Scientist: The target is the transcriptional regulator MraZ from Bacillota.

Target sequence: MLFVGTYENYKLDGKGRLSVPVKWRERLGRDFYMVAVTVKGCKCITLYPIEEFEKTYSQMQRGTENQKYATSKDFLRNAEECSMDAQGRLTLNQRLKKLALLENESEIVFEGNGETIEIWNPQEFKKMDETFDSSLGIYDLMDKVNESRGNNEEPSKETDGDVEKSENED

Starting binder: MLRVQVSPSVFEYLKRRAERFPSRFGPNGSLILRNADGVVVEFSAKPDLSVEDRLYNNRFALRFIRQLDRELAAQ

Predicted structure:
Amino acid sequence: MLFVGTYENYKLDGKGRLSVPVKWRERLGRDFYMVAVTVKGCKCITLYPIEEFEKTYSQMQRGTENQKYATSKDFLRNAEECSMDAQGRLTLNQRLKKLALLENESEIVFEGNGETIEIWNPQEFKKMDETFDSSLGIYDLMDKVNESRGNNEEPSKETDGDVEKSENED
Amino acid sequence: MLRVQVSPSVFEYLKRRAERFPSRFGPNGSLILRNADGVVVEFSAKPDLSVEDRLYNNRFALRFIRQLDRELAAQ
């Protein structure tokens, strides 16, 4: 089962606690990781079930040389282990709140992102949505271009490696 | 790997699109169509993506499917 949907009626309390949506608690687990990340310039906190965090970290360790070292070090540096309390709440410390632009007693947005949950400042969430709209426009344009070329004159092979990469490198 | 159950209309659209653009889907992903008793699409991320790009790729896939559902339902 995936984490999907958006919840906008949640709020950090005066002690930096935030209720996790009840629907997501079993799959998230009582213990999980919280990681501050920046995606397309937008800041959020990502909640990782333990298995997904370990998988993500393991994938970062794949390349032998550490050209990706700085990325994995930042990932761990901005990560914190968390346990939900008896009421299903997590607590954000001052560092995570600063990194994700969150303040006590402010509204937040929960968004499911498949294998993870995201916690957003509403303004950062809006900026993120604007980035998505731009990406969609590119795919609409490519569809129109290929329709102009006609039927199936052998589909575009502009990215010739796609087929090979999708199977073995996943 | 992100596996999403989709409406039959979205599945047929993606199937037809895959005939024109084989194996290419999303900024950094591949599309795998499964036609068991459910309609399931699968998005794979390239193995060398950063965490940030993987998170964005998941967002793209989920938002794209949602957009297709809206557009195809409006027809």

The structures and binding outcomes here are all predictions, with no measurements behind them.

The binder's D48 sits in a loop and has no steady contact with the target. Is D48H likely to make the binder stickier?

Colleague: No, binding is likely unchanged. The histidine rests against the target's R62 and G63, and the pose shifts so that the binder's N58 packs against target N113. These added contacts bring no predicted benefit, so the starting design remains the baseline.

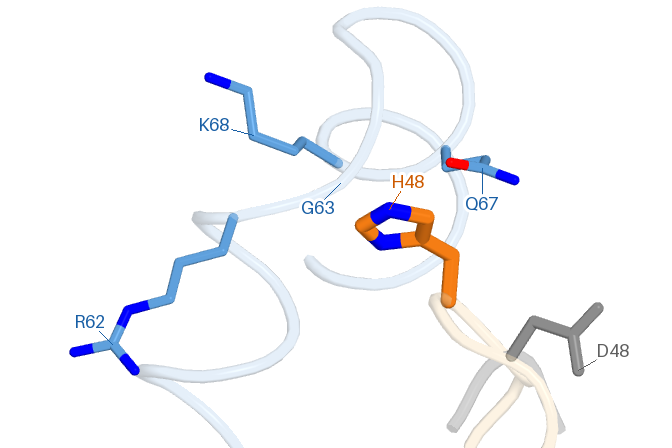
Close-up of D48H, with the old side chain in gray, the new one in orange, and target residues R62, G63, Q67 and K68 in blue. In every panel, a dashed line is a polar contact in that particular model; some don't hold up in repeat predictions, and the text doesn't count them.

Scientist: S44, on the binder's fourth strand, also lacks a lasting partner on the target. How does the S44E variant compare with the baseline in affinity?

Colleague: It is predicted to outperform it, and S44E becomes part of the baseline. The pose shifts, but the glutamate makes no consistent target contact either, so the contacts don't explain the gain.

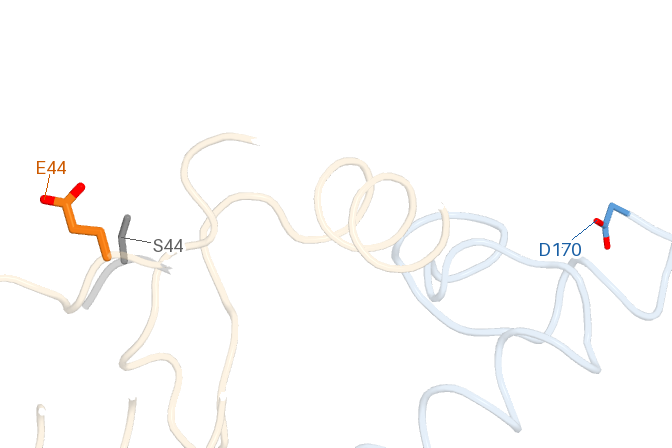
The binder's S44E mutation, shown with target residue D170.

Scientist: Q67, in the binder's second helix, lies against the target's L136. Does Q67R make this a better binder?

Colleague: No, it's predicted to be no different, and Q67 stays. Arginine keeps the L136 contact and adds a salt bridge to target D140. The attraction may only just repay the cost of taking water away from the charges and restraining a flexible side chain.

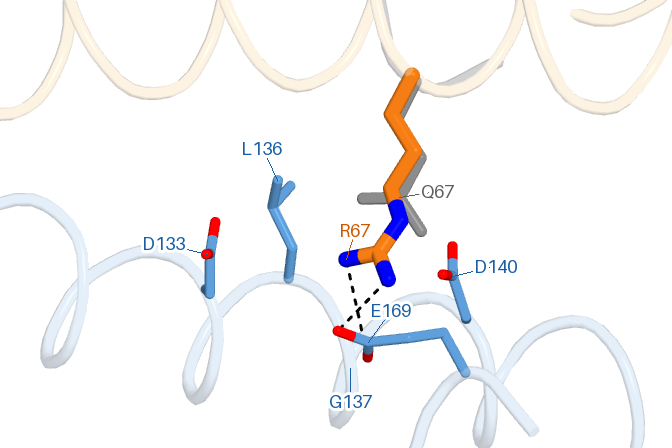
The binder's Q67R mutation, with target residues D133, L136, G137, D140 and E169.

Scientist: Farther along that helix, the binder's E71 is close to the target's D140, another negative charge. Suppose E71R were present. Would this become a poorer binder?

Colleague: No, it is expected to be about as good as before. R71 forms a salt bridge with D140, but the pose shifts. The backbone of binder G26 loses its hydrogen bond to target Y139, and binder F60 comes away from target L136. Those losses may offset the better charge pairing. The baseline keeps E71.

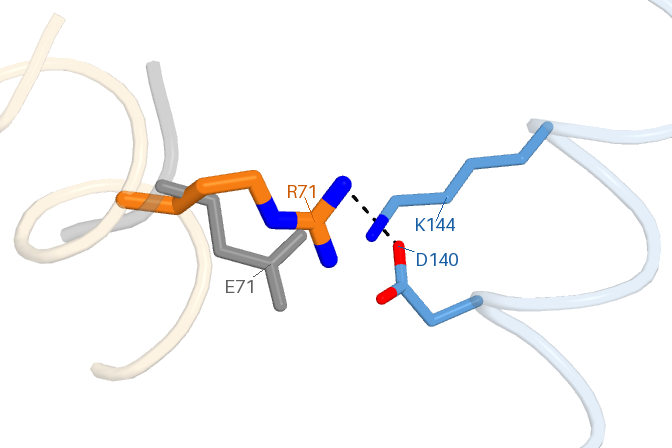
The binder's E71R mutation, with target residues D140 and K144.

Scientist: L62, also in the binder's second helix, packs against the target's N113. Relative to the baseline, would L62Y be expected to raise or lower binding?

Colleague: Lower it, most likely, and by a lot. The variant can't be placed reliably on the target, so there are no new contacts to describe. My inference is that the space beside N113 suits leucine but cannot take a longer, rigid aromatic side chain. L62 stays.

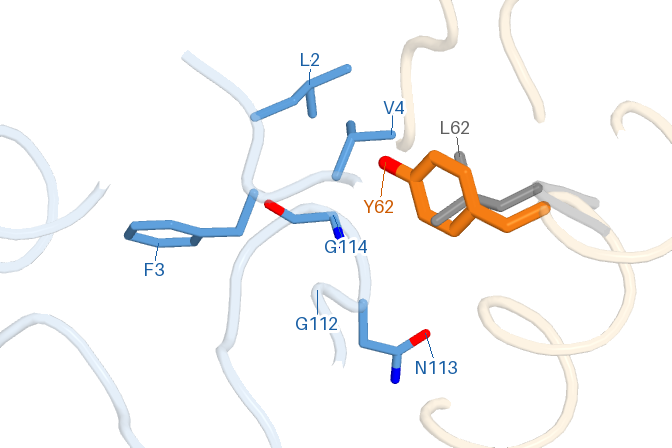
The binder's L62Y mutation, with target residues L2, F3, V4, G112, N113 and G114.

Scientist: Early in the same helix, the binder's E52 only grazes the target's T38 and V39. Is E52R likely to make the binder stickier?

Colleague: No, likely far less sticky, so E52 is kept. No trustworthy bound arrangement emerges, and such light contacts don't account for so large a loss. Reversing the charge or lengthening the side chain may upset how this end of the helix docks.

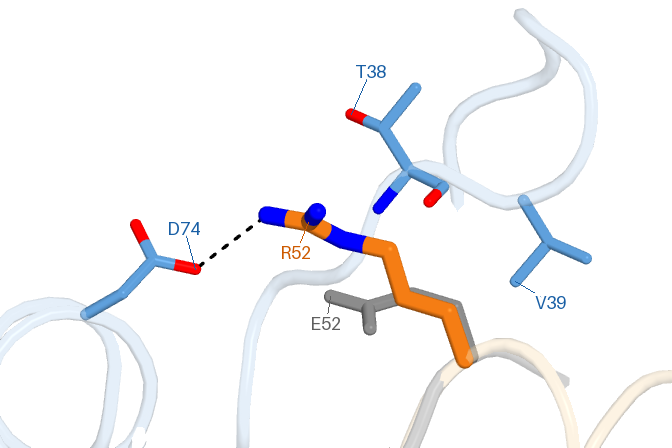
The binder's E52R mutation, with target residues T38, V39 and D74.

Scientist: M1, in the loop at the very start of the binder, brushes the target's K55 and E115. I would like to know how the M1L variant compares with the baseline in affinity.

Colleague: It falls far short in the predictions, and its position on the target is uncertain. Leucine is hydrophobic like methionine, though branched and less flexible. The faint original contacts offer no clear explanation for why this matters so much. M1 stays.

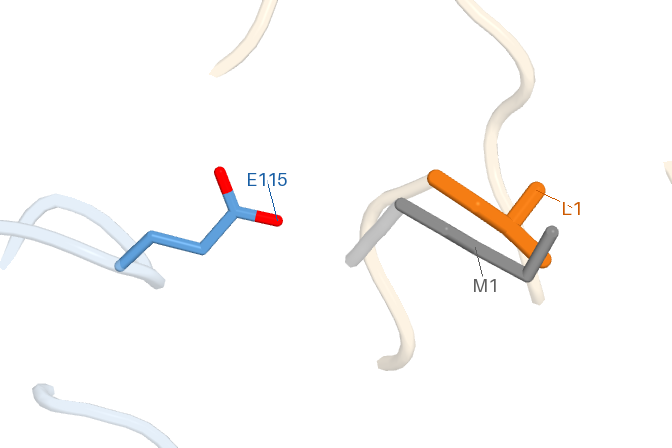
The binder's M1L mutation, with target residue E115.

Scientist: R20, in the binder's first helix, makes only glancing contact with the target's N146. Does R20Q make this a better binder?

Colleague: No, its modelled binding is no different. Glutamine finds no steady partner, and in the shifted pose binder G26 loses its backbone hydrogen bond to target Y139 while binder F60 leaves target L136. This suggests that neither the positive charge at position 20 nor those contacts are essential. The baseline still carries only S44E.

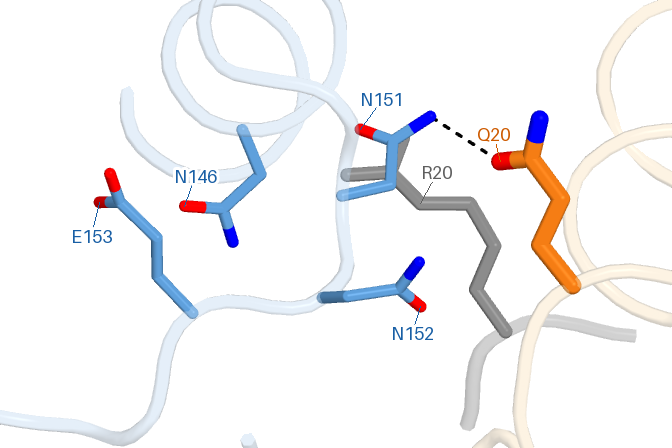
The binder's R20Q mutation, with target residues N146, N151, N152 and E153.

Scientist: Back to the binder's E71, near the like charge of target D140. Suppose E71H were present. Would binding be poorer?

Colleague: No, it is predicted to be about as good as before. Histidine removes the negative charge but makes no lasting target contact. The pose shifts, and hydrogen bonds from binder Y13 to target D143 and from the binder's G26 backbone to target Y139 disappear. Since neither histidine nor arginine helps here, repulsion from D140 is probably a minor burden. E71 stays.

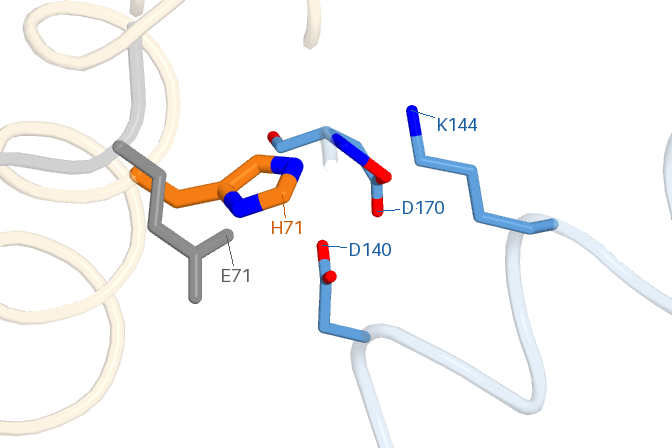
The binder's E71H mutation, with target residues D140, K144 and D170.

Scientist: V4, on the binder's first strand, just reaches the target's L2. Would V4L be expected to raise or lower binding relative to the baseline?

Colleague: Neither; it would likely leave binding unchanged. Leucine is a carbon larger, yet it still only skims the target's L2, so it probably buries little extra hydrophobic surface. The mutation isn't carried forward.

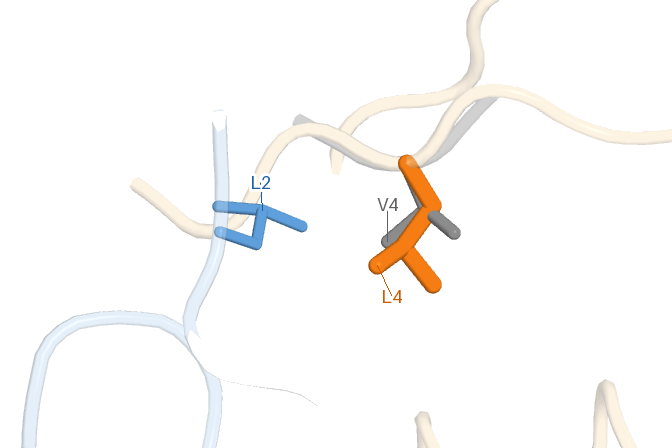
The binder's V4L mutation, with target residue L2.

Scientist: F60, in the binder's second helix, nestles against the target's F132, L136 and Y139. Is F60Y likely to make the binder stickier?

Colleague: No, likely unchanged, and F60 stays. Of those partners, tyrosine keeps only F132. As the pose shifts, binder F64 meets target L141, while the binder's Y13, G26 and N58 lose their hydrogen bonds to the target's D143, Y139 and E115, respectively. An aromatic ring against F132 may be what matters most here, and either side chain supplies it.

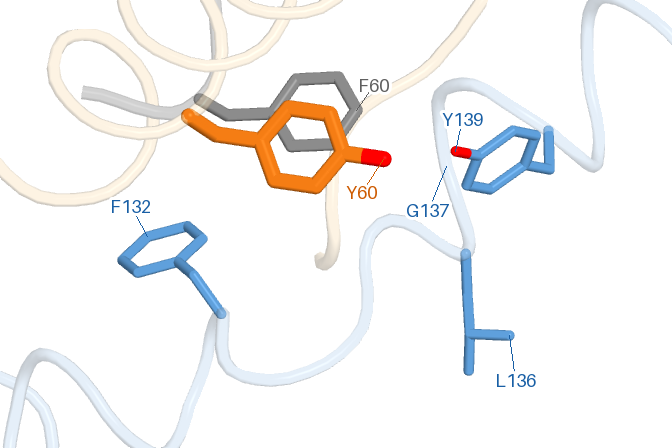
The binder's F60Y mutation, with target residues F132, L136, G137 and Y139.

Scientist: In the same helix, the binder's N58 hydrogen bonds to the backbone of target N113 and to target E115. How does the N58R variant compare with the baseline in affinity?

Colleague: It is predicted to fall far short, with no dependable model of the complex. Arginine might seem a natural partner for E115, but it is much longer than asparagine. It probably cannot fit where the short amide reaches the target's backbone. N58 is retained.

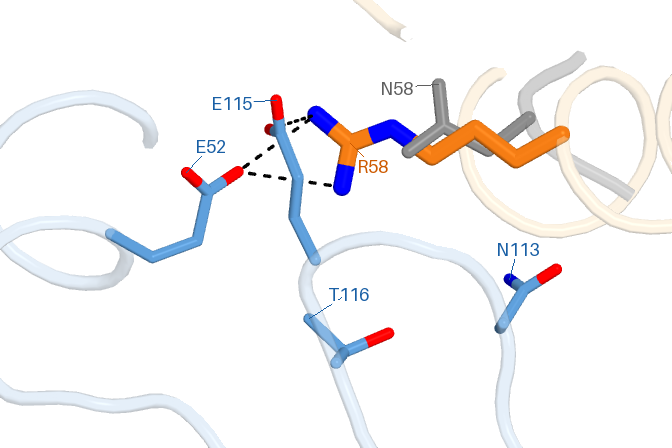
The binder's N58R mutation, with target residues E52, N113, E115 and T116.

Scientist: N58L replaces that same partner of target N113 and E115 with a nonpolar side chain of similar size. Does it make this a better binder?

Colleague: No, a far worse one according to the predictions, and again the docking is unresolved. Leucine roughly matches asparagine's shape, but its side chain cannot form hydrogen bonds. Together, the two variants suggest that this position needs both compactness and hydrogen bonding, so N58 stays.

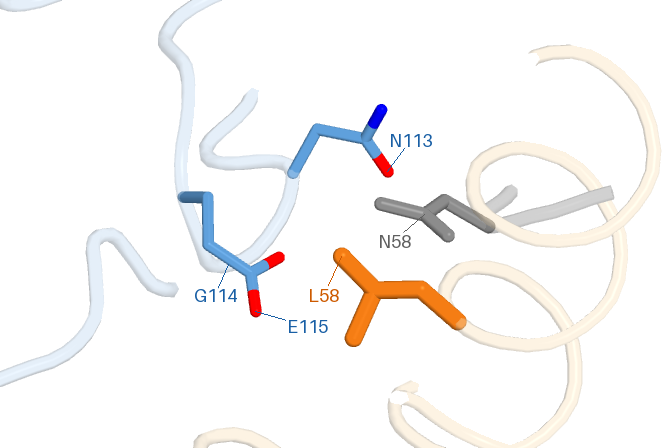
The binder's N58L mutation, with target residues N113, G114 and E115.

Scientist: V51, near the start of the binder's second helix, sits against the target's M60 and F75. Suppose V51A were present. Would this become a poorer binder?

Colleague: Yes, it is expected to be a poorer one. Alanine still touches F75 but no longer reaches M60. The pose shifts and binder L55 gains contact with target T46, which apparently doesn't make up for covering less of this hydrophobic patch. The baseline keeps V51.

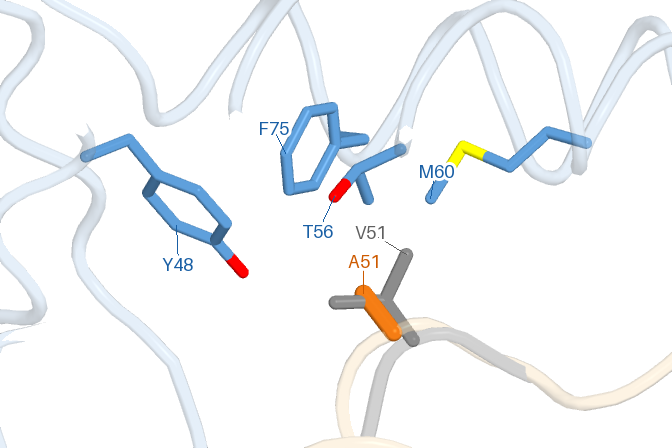
The binder's V51A mutation, with target residues Y48, T56, M60 and F75.

Scientist: The binder's own L2, on its first strand, lies against the target's L2 and G114. Relative to the baseline, would L2Y in the binder be expected to raise or lower binding?

Colleague: Raise it, most likely, and by a large margin, so L2Y joins the baseline. The pose shifts, and the tyrosine lies against a different spot, target G137, where the lack of a side chain may let a flat ring approach the backbone. Binder Y13 now packs against the target's L2 and V4, and binder S7 gains a hydrogen bond to target E115.

In exchange, binder Y13 and G26 lose their hydrogen bonds to target D143 and Y139, and binder R59 loses its salt bridge to target E111. The gain may come from this resettling of the binder as much as from the tyrosine's own contact.

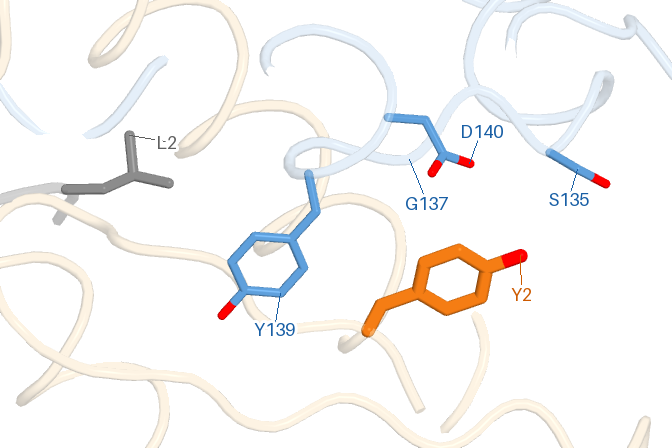
The binder's L2Y mutation, with the old binder laid onto the new pose and target residues S135, G137, Y139 and D140 drawn.

Scientist: Which design comes out best overall?

Colleague: The one carrying S44E and L2Y. It is predicted to bind far better than the starting design, and its interface is modelled with confidence.

Final sequence: MYRVQVSPSVFEYLKRRAERFPSRFGPNGSLILRNADGVVVEFEAKPDLSVEDRLYNNRFALRFIRQLDRELAAQ

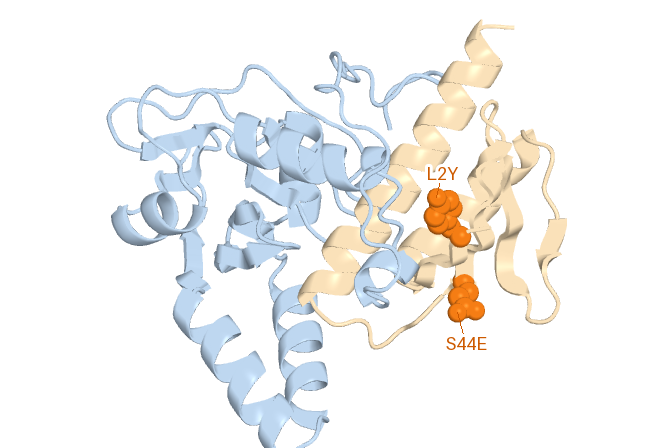
The whole final complex, with the target in pale blue, the binder in pale orange, and the side chains changed by L2Y and S44E as orange spheres.

Scientist: What does this target want from a binder?

Colleague: The predictions favor an interface carried by the binder's second helix. Its aliphatic side chains provide close packing: V51 against target M60 and F75, L55 against target V39 and N113, and L62 also against N113. Its aromatic residues, Y56 and F60, both meet target F132, with Y56 also covering target V39, K40, M128 and T131. Either phenylalanine or tyrosine serves at position 60.

The favored polar pattern includes a short amide at binder position 58, bonded to the target's N113 backbone and E115. Binder E52 hydrogen bonds to the backbone of target K40. The binder's arginines pair with the target's acidic residues: R54 with E115, R59 with E118 and D129, R63 with D129, and R66 with D160. No variant changes those arginines, L55 or Y56, so their importance is inferred from the structure alone.

Away from that helix, the predictions favor tyrosine at binder position 2, in a pose where binder Y13 covers the target's L2 and V4. They also favor glutamate at binder position 44, for reasons that remain unclear.

They give no reward for adding salt bridges to target D140 from binder positions 67 or 71. The binder changes they argue against are shrinking V51 to alanine, enlarging L62 to tyrosine, making N58 long and charged or nonpolar, reversing the charge of E52, and replacing M1 with leucine.